Side-chain swaps in a nanobody against a Pseudomonas antitoxin protein

The starting design is a 124-residue nanobody (VHH) modelled against an antitoxin Xre/MbcA/ParS-like toxin-binding domain-containing protein from Pseudomonas. It sits across helices and adjoining loops of the target, using all three CDR loops and part of its framework. Nothing here is measured in the lab: the structures are predictions, and each outcome is computed from them.

Target sequence: MGSPLQPGLWSIGPNLSPTAECLSRQYQAYLERRDLILIKATNVFGSSDLVAEWFIKPARGLDYRPPCSVIMDNHDYKLVYEYLDRIEYGVY

Starting design: EVQLLESGGGEVQPGGSLRLSCAASGFTGAILKMSWYRQAPGKQREWVSTIALRGETKYAESVKGRFTISRDNAKNTLYLQMSSLRAEDTAVYYCATLNLVRDSDPTFKDELYWGQGTLVTVKP

Numbering runs sequentially along each chain and follows no antibody scheme. Binder residues L32, L53 and L100 gather around target F45, while binder Y37, W47, L98 and L112 meet the target's C-terminal V91 and Y92. CDR3 also runs along the target loop containing P58 and R60. Each round makes one or more swaps in the parent, the best design so far, and every swap refers to a binder position.

Round 1 makes F108Y, which is predicted to bind worse than the parent. Binder F108, in CDR3, rests against target L50, E53, W54 and K57, and its backbone hydrogen-bonds to those of target P58 and R60. The variant cannot be placed reliably on the target, so the cause is inferred: the added hydroxyl may lack room or a polar partner in this site.

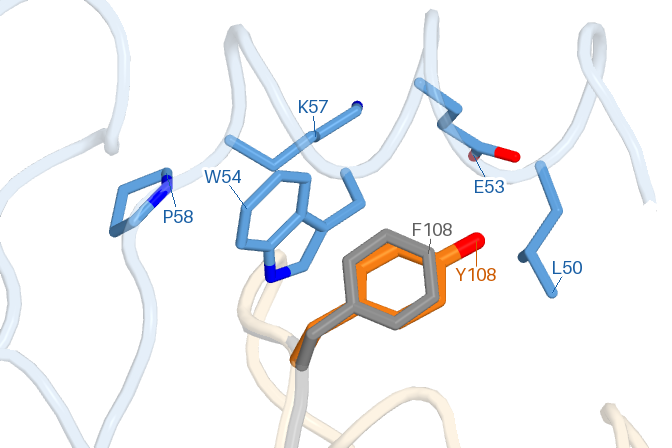
F108Y beside target L50, E53, W54, K57 and P58, with the old side chain gray, the new one orange and target residues blue. These views use one predicted model apiece and draw its polar contacts as dashes; the text goes by what most predictions agree on, which may be fewer bonds.

Round 2 makes K33L, and its predicted affinity trails the parent's. Binder K33, in CDR1, hydrogen-bonds to the backbone of target I87 and G90 and lies against target Y92. Carbonyls left exposed at the end of a helix are good partners for a lysine amine. A leucine side chain cannot donate such bonds, which may be why the variant has no dependable binding position.

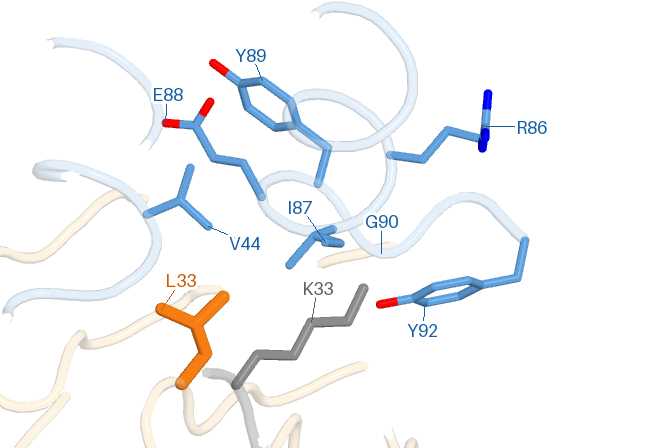
K33L with target I87, E88, G90 and Y92.

Round 3 combines P106G/T107I/F108G, and the complex is expected to be less stable. In the parent's CDR3, P106 only grazes target K57 and P58, whereas T107 lies along target P58, A59, R60 and Y64. The variant's placement is uncertain. Removing the F108 ring and loosening the loop with two glycines could both hurt, but the three effects cannot be separated.

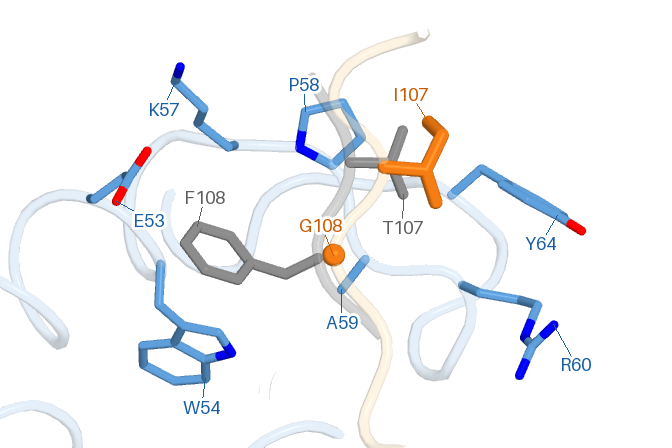
F108G and T107I with target W54, K57, P58, R60 and Y64.

Round 4 makes L100A, which is expected to bind less well than the parent. Binder L100, in CDR3, covers the hydrophobic target pair F45 and L50. No trustworthy arrangement emerges for the variant, but alanine is presumably too short to cover the same surface.

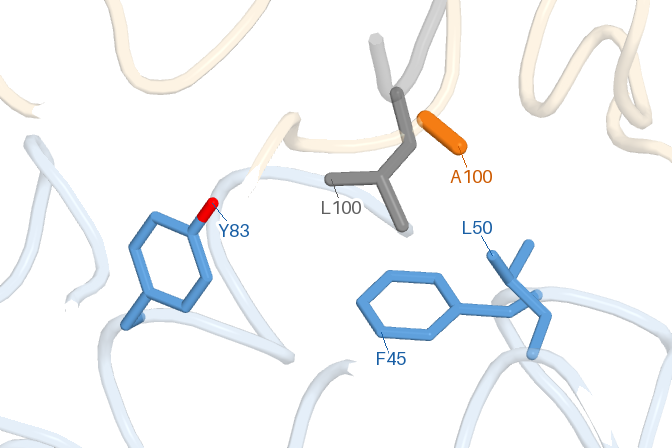
L100A, laid onto the parent's pose, with target F45, L50 and Y83.

Round 5 makes F108K, and the computed affinity falls below the parent's. The new contacts are unresolved. Lysine replaces a flat nonpolar ring with a flexible charged chain, probably a poor match for target L50 and W54 and an unfavorable neighbor for target K57.

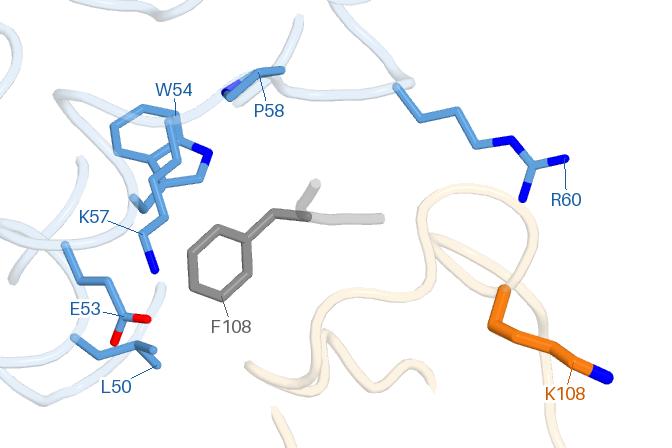
F108K, laid onto the parent's pose, with target L50, E53, W54 and K57.

Round 6 introduces D103A, with a less stable complex predicted. Binder D103, in CDR3, makes only glancing contact with target R60, and the variant has no well-defined pose. Direct contacts do not explain the loss, though the aspartate might shape the loop or attract the arginine from a distance.

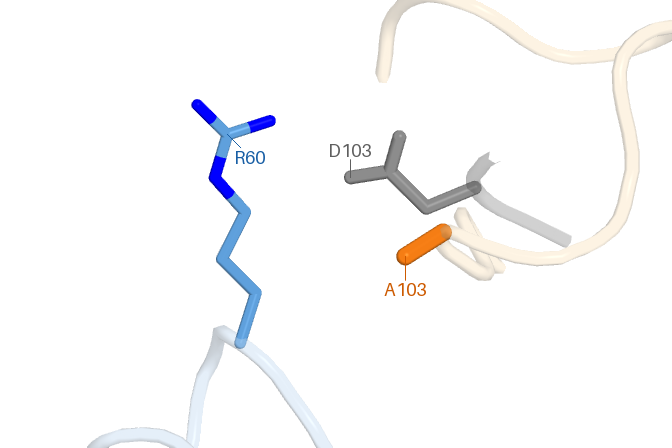
D103A, laid onto the parent's pose, with target R60.

Round 7 makes A30H, which is predicted to bind better than the parent. Binder A30, in CDR1, hardly reaches target L50, whereas histidine settles against it. The larger side chain plausibly extends coverage of the hydrophobic patch, outweighing a lost contact between binder K33 and target Y92. A30H is carried forward.

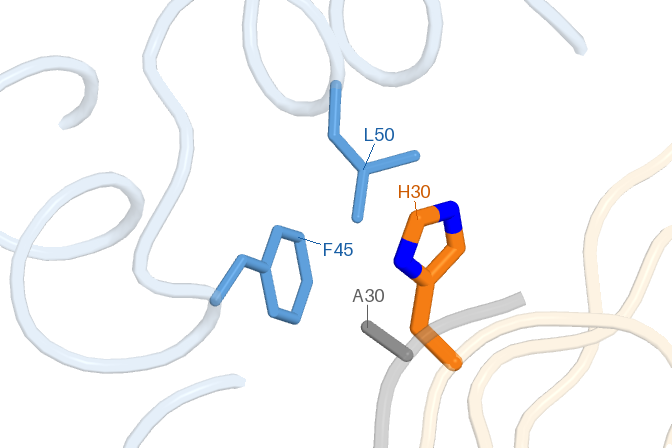
A30H with target F45 and L50.

Round 8 makes F108M, and its predicted affinity lags far behind that of the new parent. Methionine is hydrophobic, yet the variant cannot be positioned with confidence. Taken with the tyrosine and lysine results, this suggests that the site beside target L50 and W54 prefers the particular shape of an unsubstituted phenyl ring.

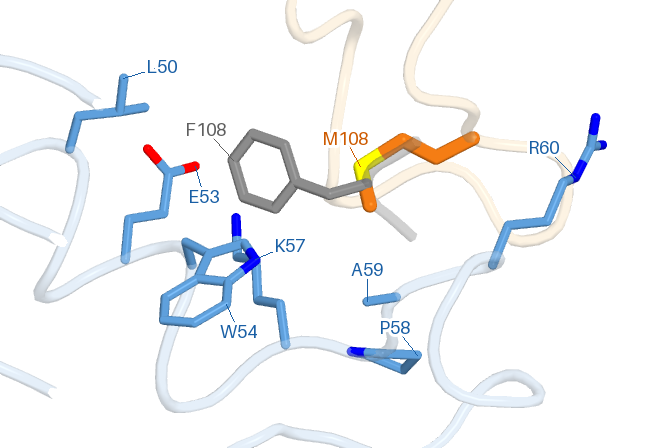
F108M, laid onto the parent's pose, with target L50, E53, W54 and K57.

Round 9 combines T107W/F108K/D110Y, and the modelled complex is much less stable. In the parent, T107 touches target P58, A59 and Y64, while D110 hydrogen-bonds to target Y83 and lies against both it and target I87. The variant's contacts cannot be assigned. F108K is already unfavorable alone, so the result says little about either added aromatic residue.

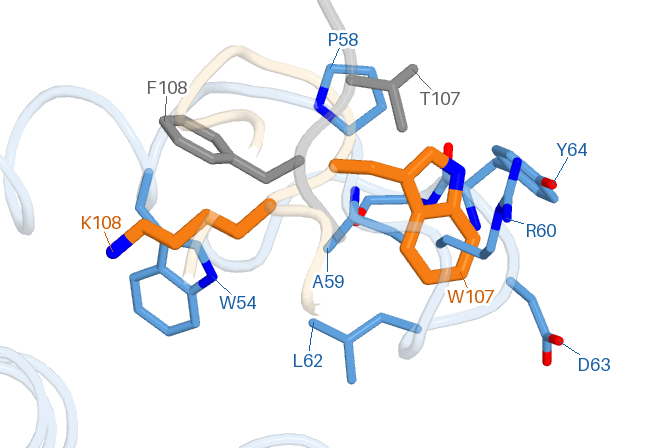
F108K and T107W, laid onto the parent's pose, with target W54, P58, A59, R60 and Y64.

Round 10 combines K58R/L100Y/D110S, which is predicted to bind far worse than the parent. Binder K58, in CDR2, leans on target Y89 before the change, and no reliable pose is available after it. Tyrosine may crowd target F45 and L50, and serine may fall short of target Y83, but no single swap can be blamed.

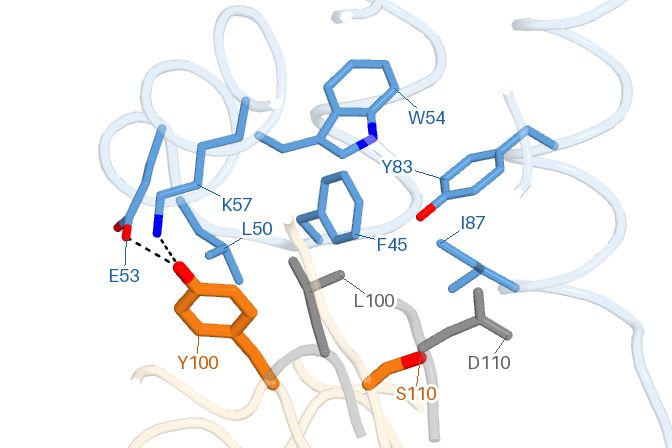
L100Y and D110S with target F45, L50, Y83 and I87.

Round 11 makes K33Y, and the expected affinity is far below the parent's. Binder K33 here bonds to the backbone of target I87 and G90 and rests on I87. As with leucine, the variant's position is undetermined. Tyrosine can donate a hydrogen bond, but its rigid, neutral ring probably cannot stand in for a flexible amine that reaches several carbonyls.

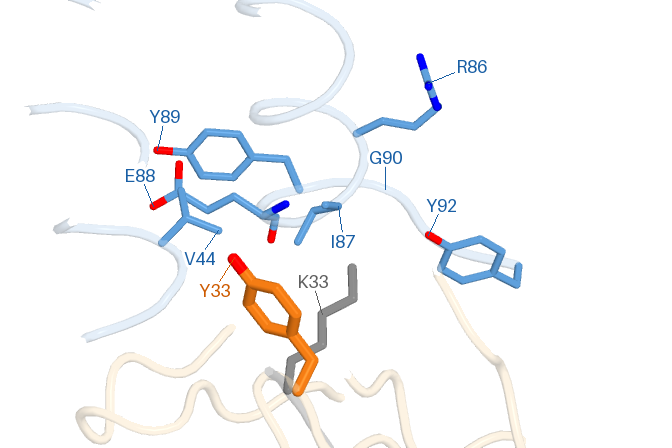
K33Y, laid onto the parent's pose, with target I87, E88, G90 and Y92.

Round 12 introduces K109S, and the complex is predicted to be more stable. Binder K109, in CDR3, lies against target R60, bringing two positive charges together. Serine keeps the contact without the charge, so relief of repulsion is the likely explanation. K109S joins A30H in the parent.

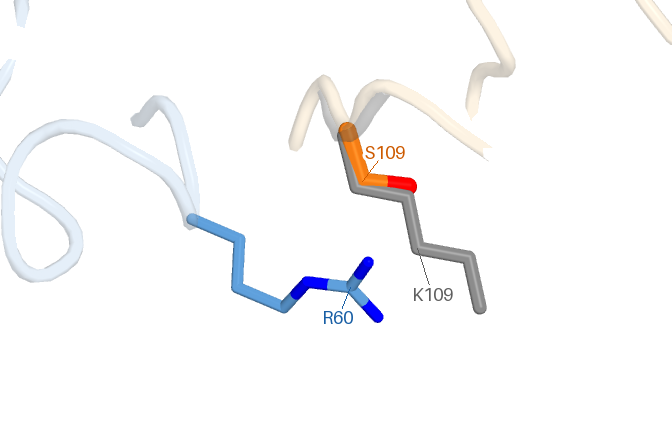
K109S with target R60.

Round 13 makes L98R, which is expected to bind much more weakly than the parent. Binder L98, in CDR3, nestles against target I87 and Y92. The variant lacks a credible pose, perhaps because a long charged side chain is costly to bury among these largely nonpolar neighbors.

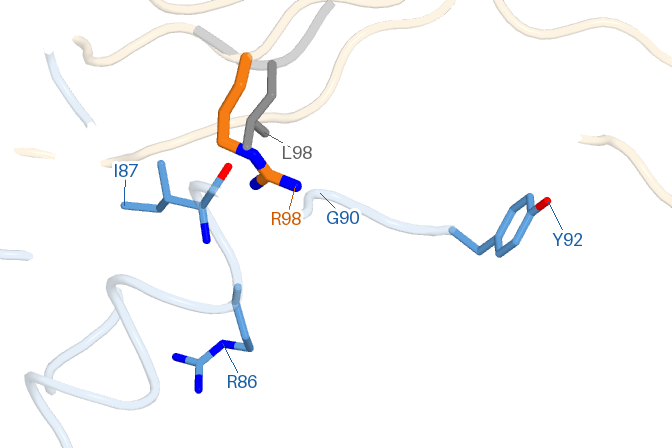
L98R with target R86, I87, G90 and Y92.

Round 14 makes R54Q, and its computed affinity trails the parent's by a wide margin. Binder R54, in CDR2, rests on target N43 without a salt bridge or hydrogen bond, and the glutamine variant cannot be placed reliably. That modest contact does not account for so large a loss.

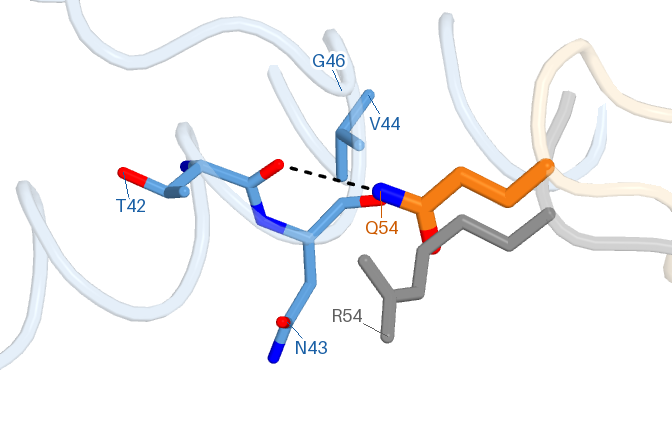
R54Q with target T42, N43, V44 and G46.

Round 15 introduces L100F, with a far less stable complex predicted. Phenylalanine preserves the hydrophobic character that leucine presents to target F45 and L50, but its contacts remain uncertain. Since the smaller alanine also loses, this position seems to depend on size and shape as well as hydrophobicity.

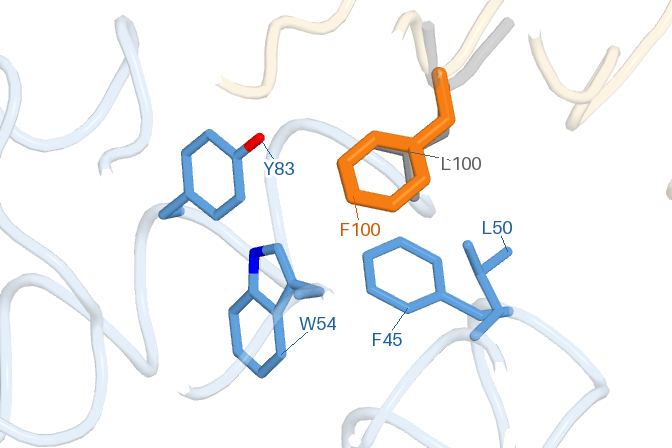
L100F with target F45, L50, W54 and Y83.

Round 16 makes R102Y, which is expected to bind worse than the parent. Binder R102, in CDR3, forms a salt bridge with target E53. Tyrosine instead lies against target K57 and hydrogen-bonds to it, while binder P106 loses its contact with that lysine. The new interactions apparently do not repay the loss of the charge pair and the proline contact.

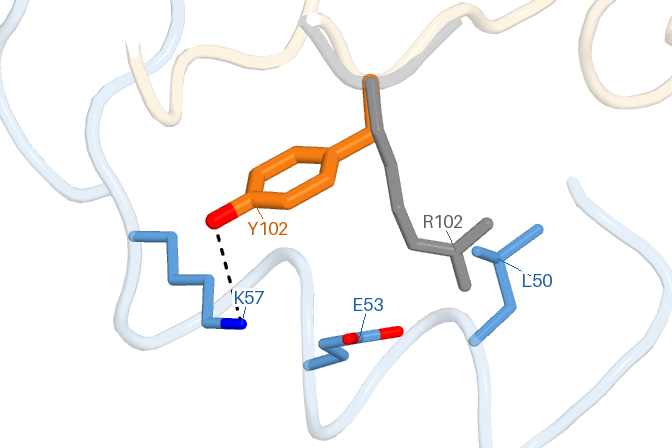
R102Y with target L50, E53 and K57.

Round 17 makes D110W, and the modelled affinity falls far short of the parent's. Binder D110 hydrogen-bonds to target Y83, touches target I87 and, in this parent, also bonds through its backbone to target R60. The variant has no settled placement. Tryptophan removes the carboxylate and is probably too bulky for the space.

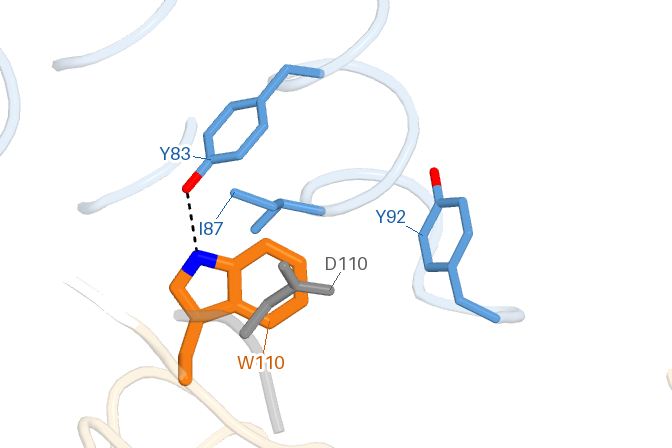
D110W with target Y83, I87 and Y92.

Round 18 introduces L53V, and the complex is expected to be more stable. Both leucine and valine at this CDR2 position contact target F45. Elsewhere, binder R54 gains a contact with target G46, and binder K33 loses its packing against target I87. The shorter side chain may let CDR2 sit closer, although the contacts offer only a partial explanation. L53V is carried forward.

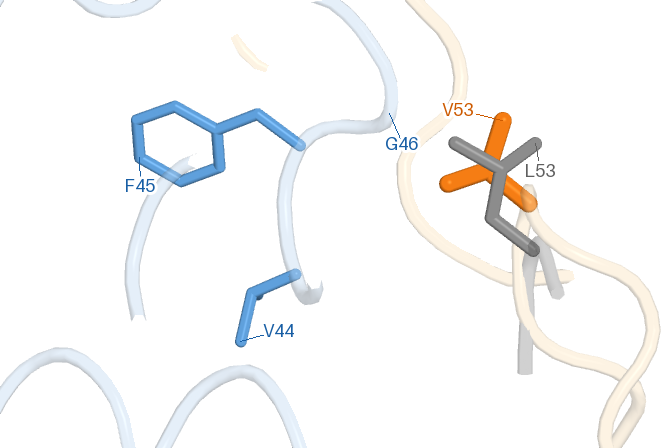
L53V with target V44, F45 and G46.

Round 19 combines A52N/K58R/P106G, which is predicted to bind better than the parent. In CDR2, A52 has no consistent target contact, whereas N52 touches target E88 and hydrogen-bonds to it. Binder R58 keeps the lysine's contact with target Y89 and adds a hydrogen bond to the backbone of target E88. Binder G106 only brushes target K57 and P58, where proline rested on K57.

Elsewhere, binder K33 gains a bond to the target E88 backbone and binder V53 reaches target G46, while binder R54 leaves G46 and binder D110 loses its backbone bond to target R60. The added bonds around E88 are a plausible source of the gain, but none of these swaps is tested alone. All three are kept.

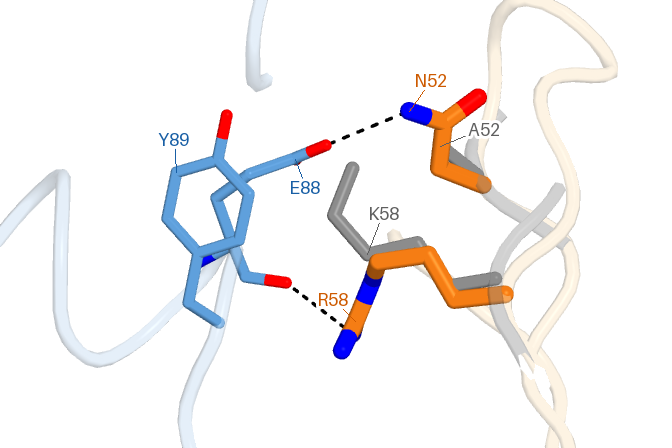
K58R and A52N with target E88 and Y89.

The best design overall carries A30H/A52N/L53V/K58R/P106G/K109S. It is predicted to bind far better than the starting design, and its interface is modelled with confidence.

Final design: EVQLLESGGGEVQPGGSLRLSCAASGFTGHILKMSWYRQAPGKQREWVSTINVRGETRYAESVKGRFTISRDNAKNTLYLQMSSLRAEDTAVYYCATLNLVRDSDGTFSDELYWGQGTLVTVKP

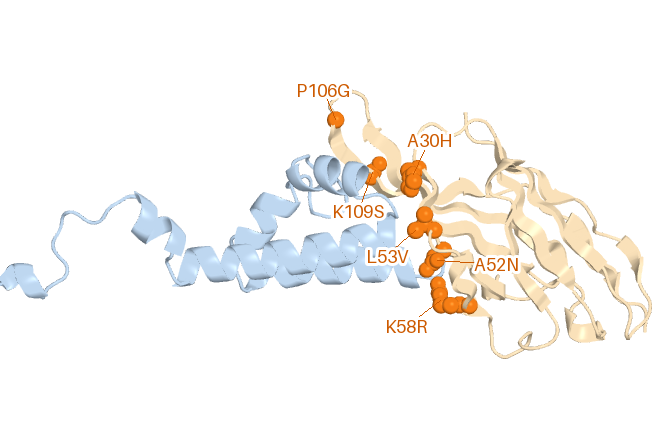
The whole final complex, with the target pale blue, the binder pale orange and side chains that differ from the start as orange spheres.

Against this target, the predictions favor closely fitted hydrophobic side chains at the center of the interface. The binder does best with phenylalanine at 108 against target L50 and W54, leucine at 100 against target F45 and L50, and leucine at 98 against target I87. Around these, histidine at 30 reaches target L50, and valine is preferred to leucine at 53.

Among polar contacts, the predictions favor lysine at binder position 33 for the target backbone at I87, E88 and G90, arginine at 102 for target E53, and aspartate at 110 for target Y83. Binder N52 and R58 add hydrogen bonds at target E88, though they are supported only as a set with G106. Binder R54 and D103 also appear worth keeping despite their sparse contacts.

The predictions disfavor a positive charge at binder position 109 beside target R60, where neutral serine does better. They also argue against charged side chains at 98 or 108, a smaller or bulkier residue at 100, aromatic replacements at 33, 102 or 110, and even conservative swaps of F108.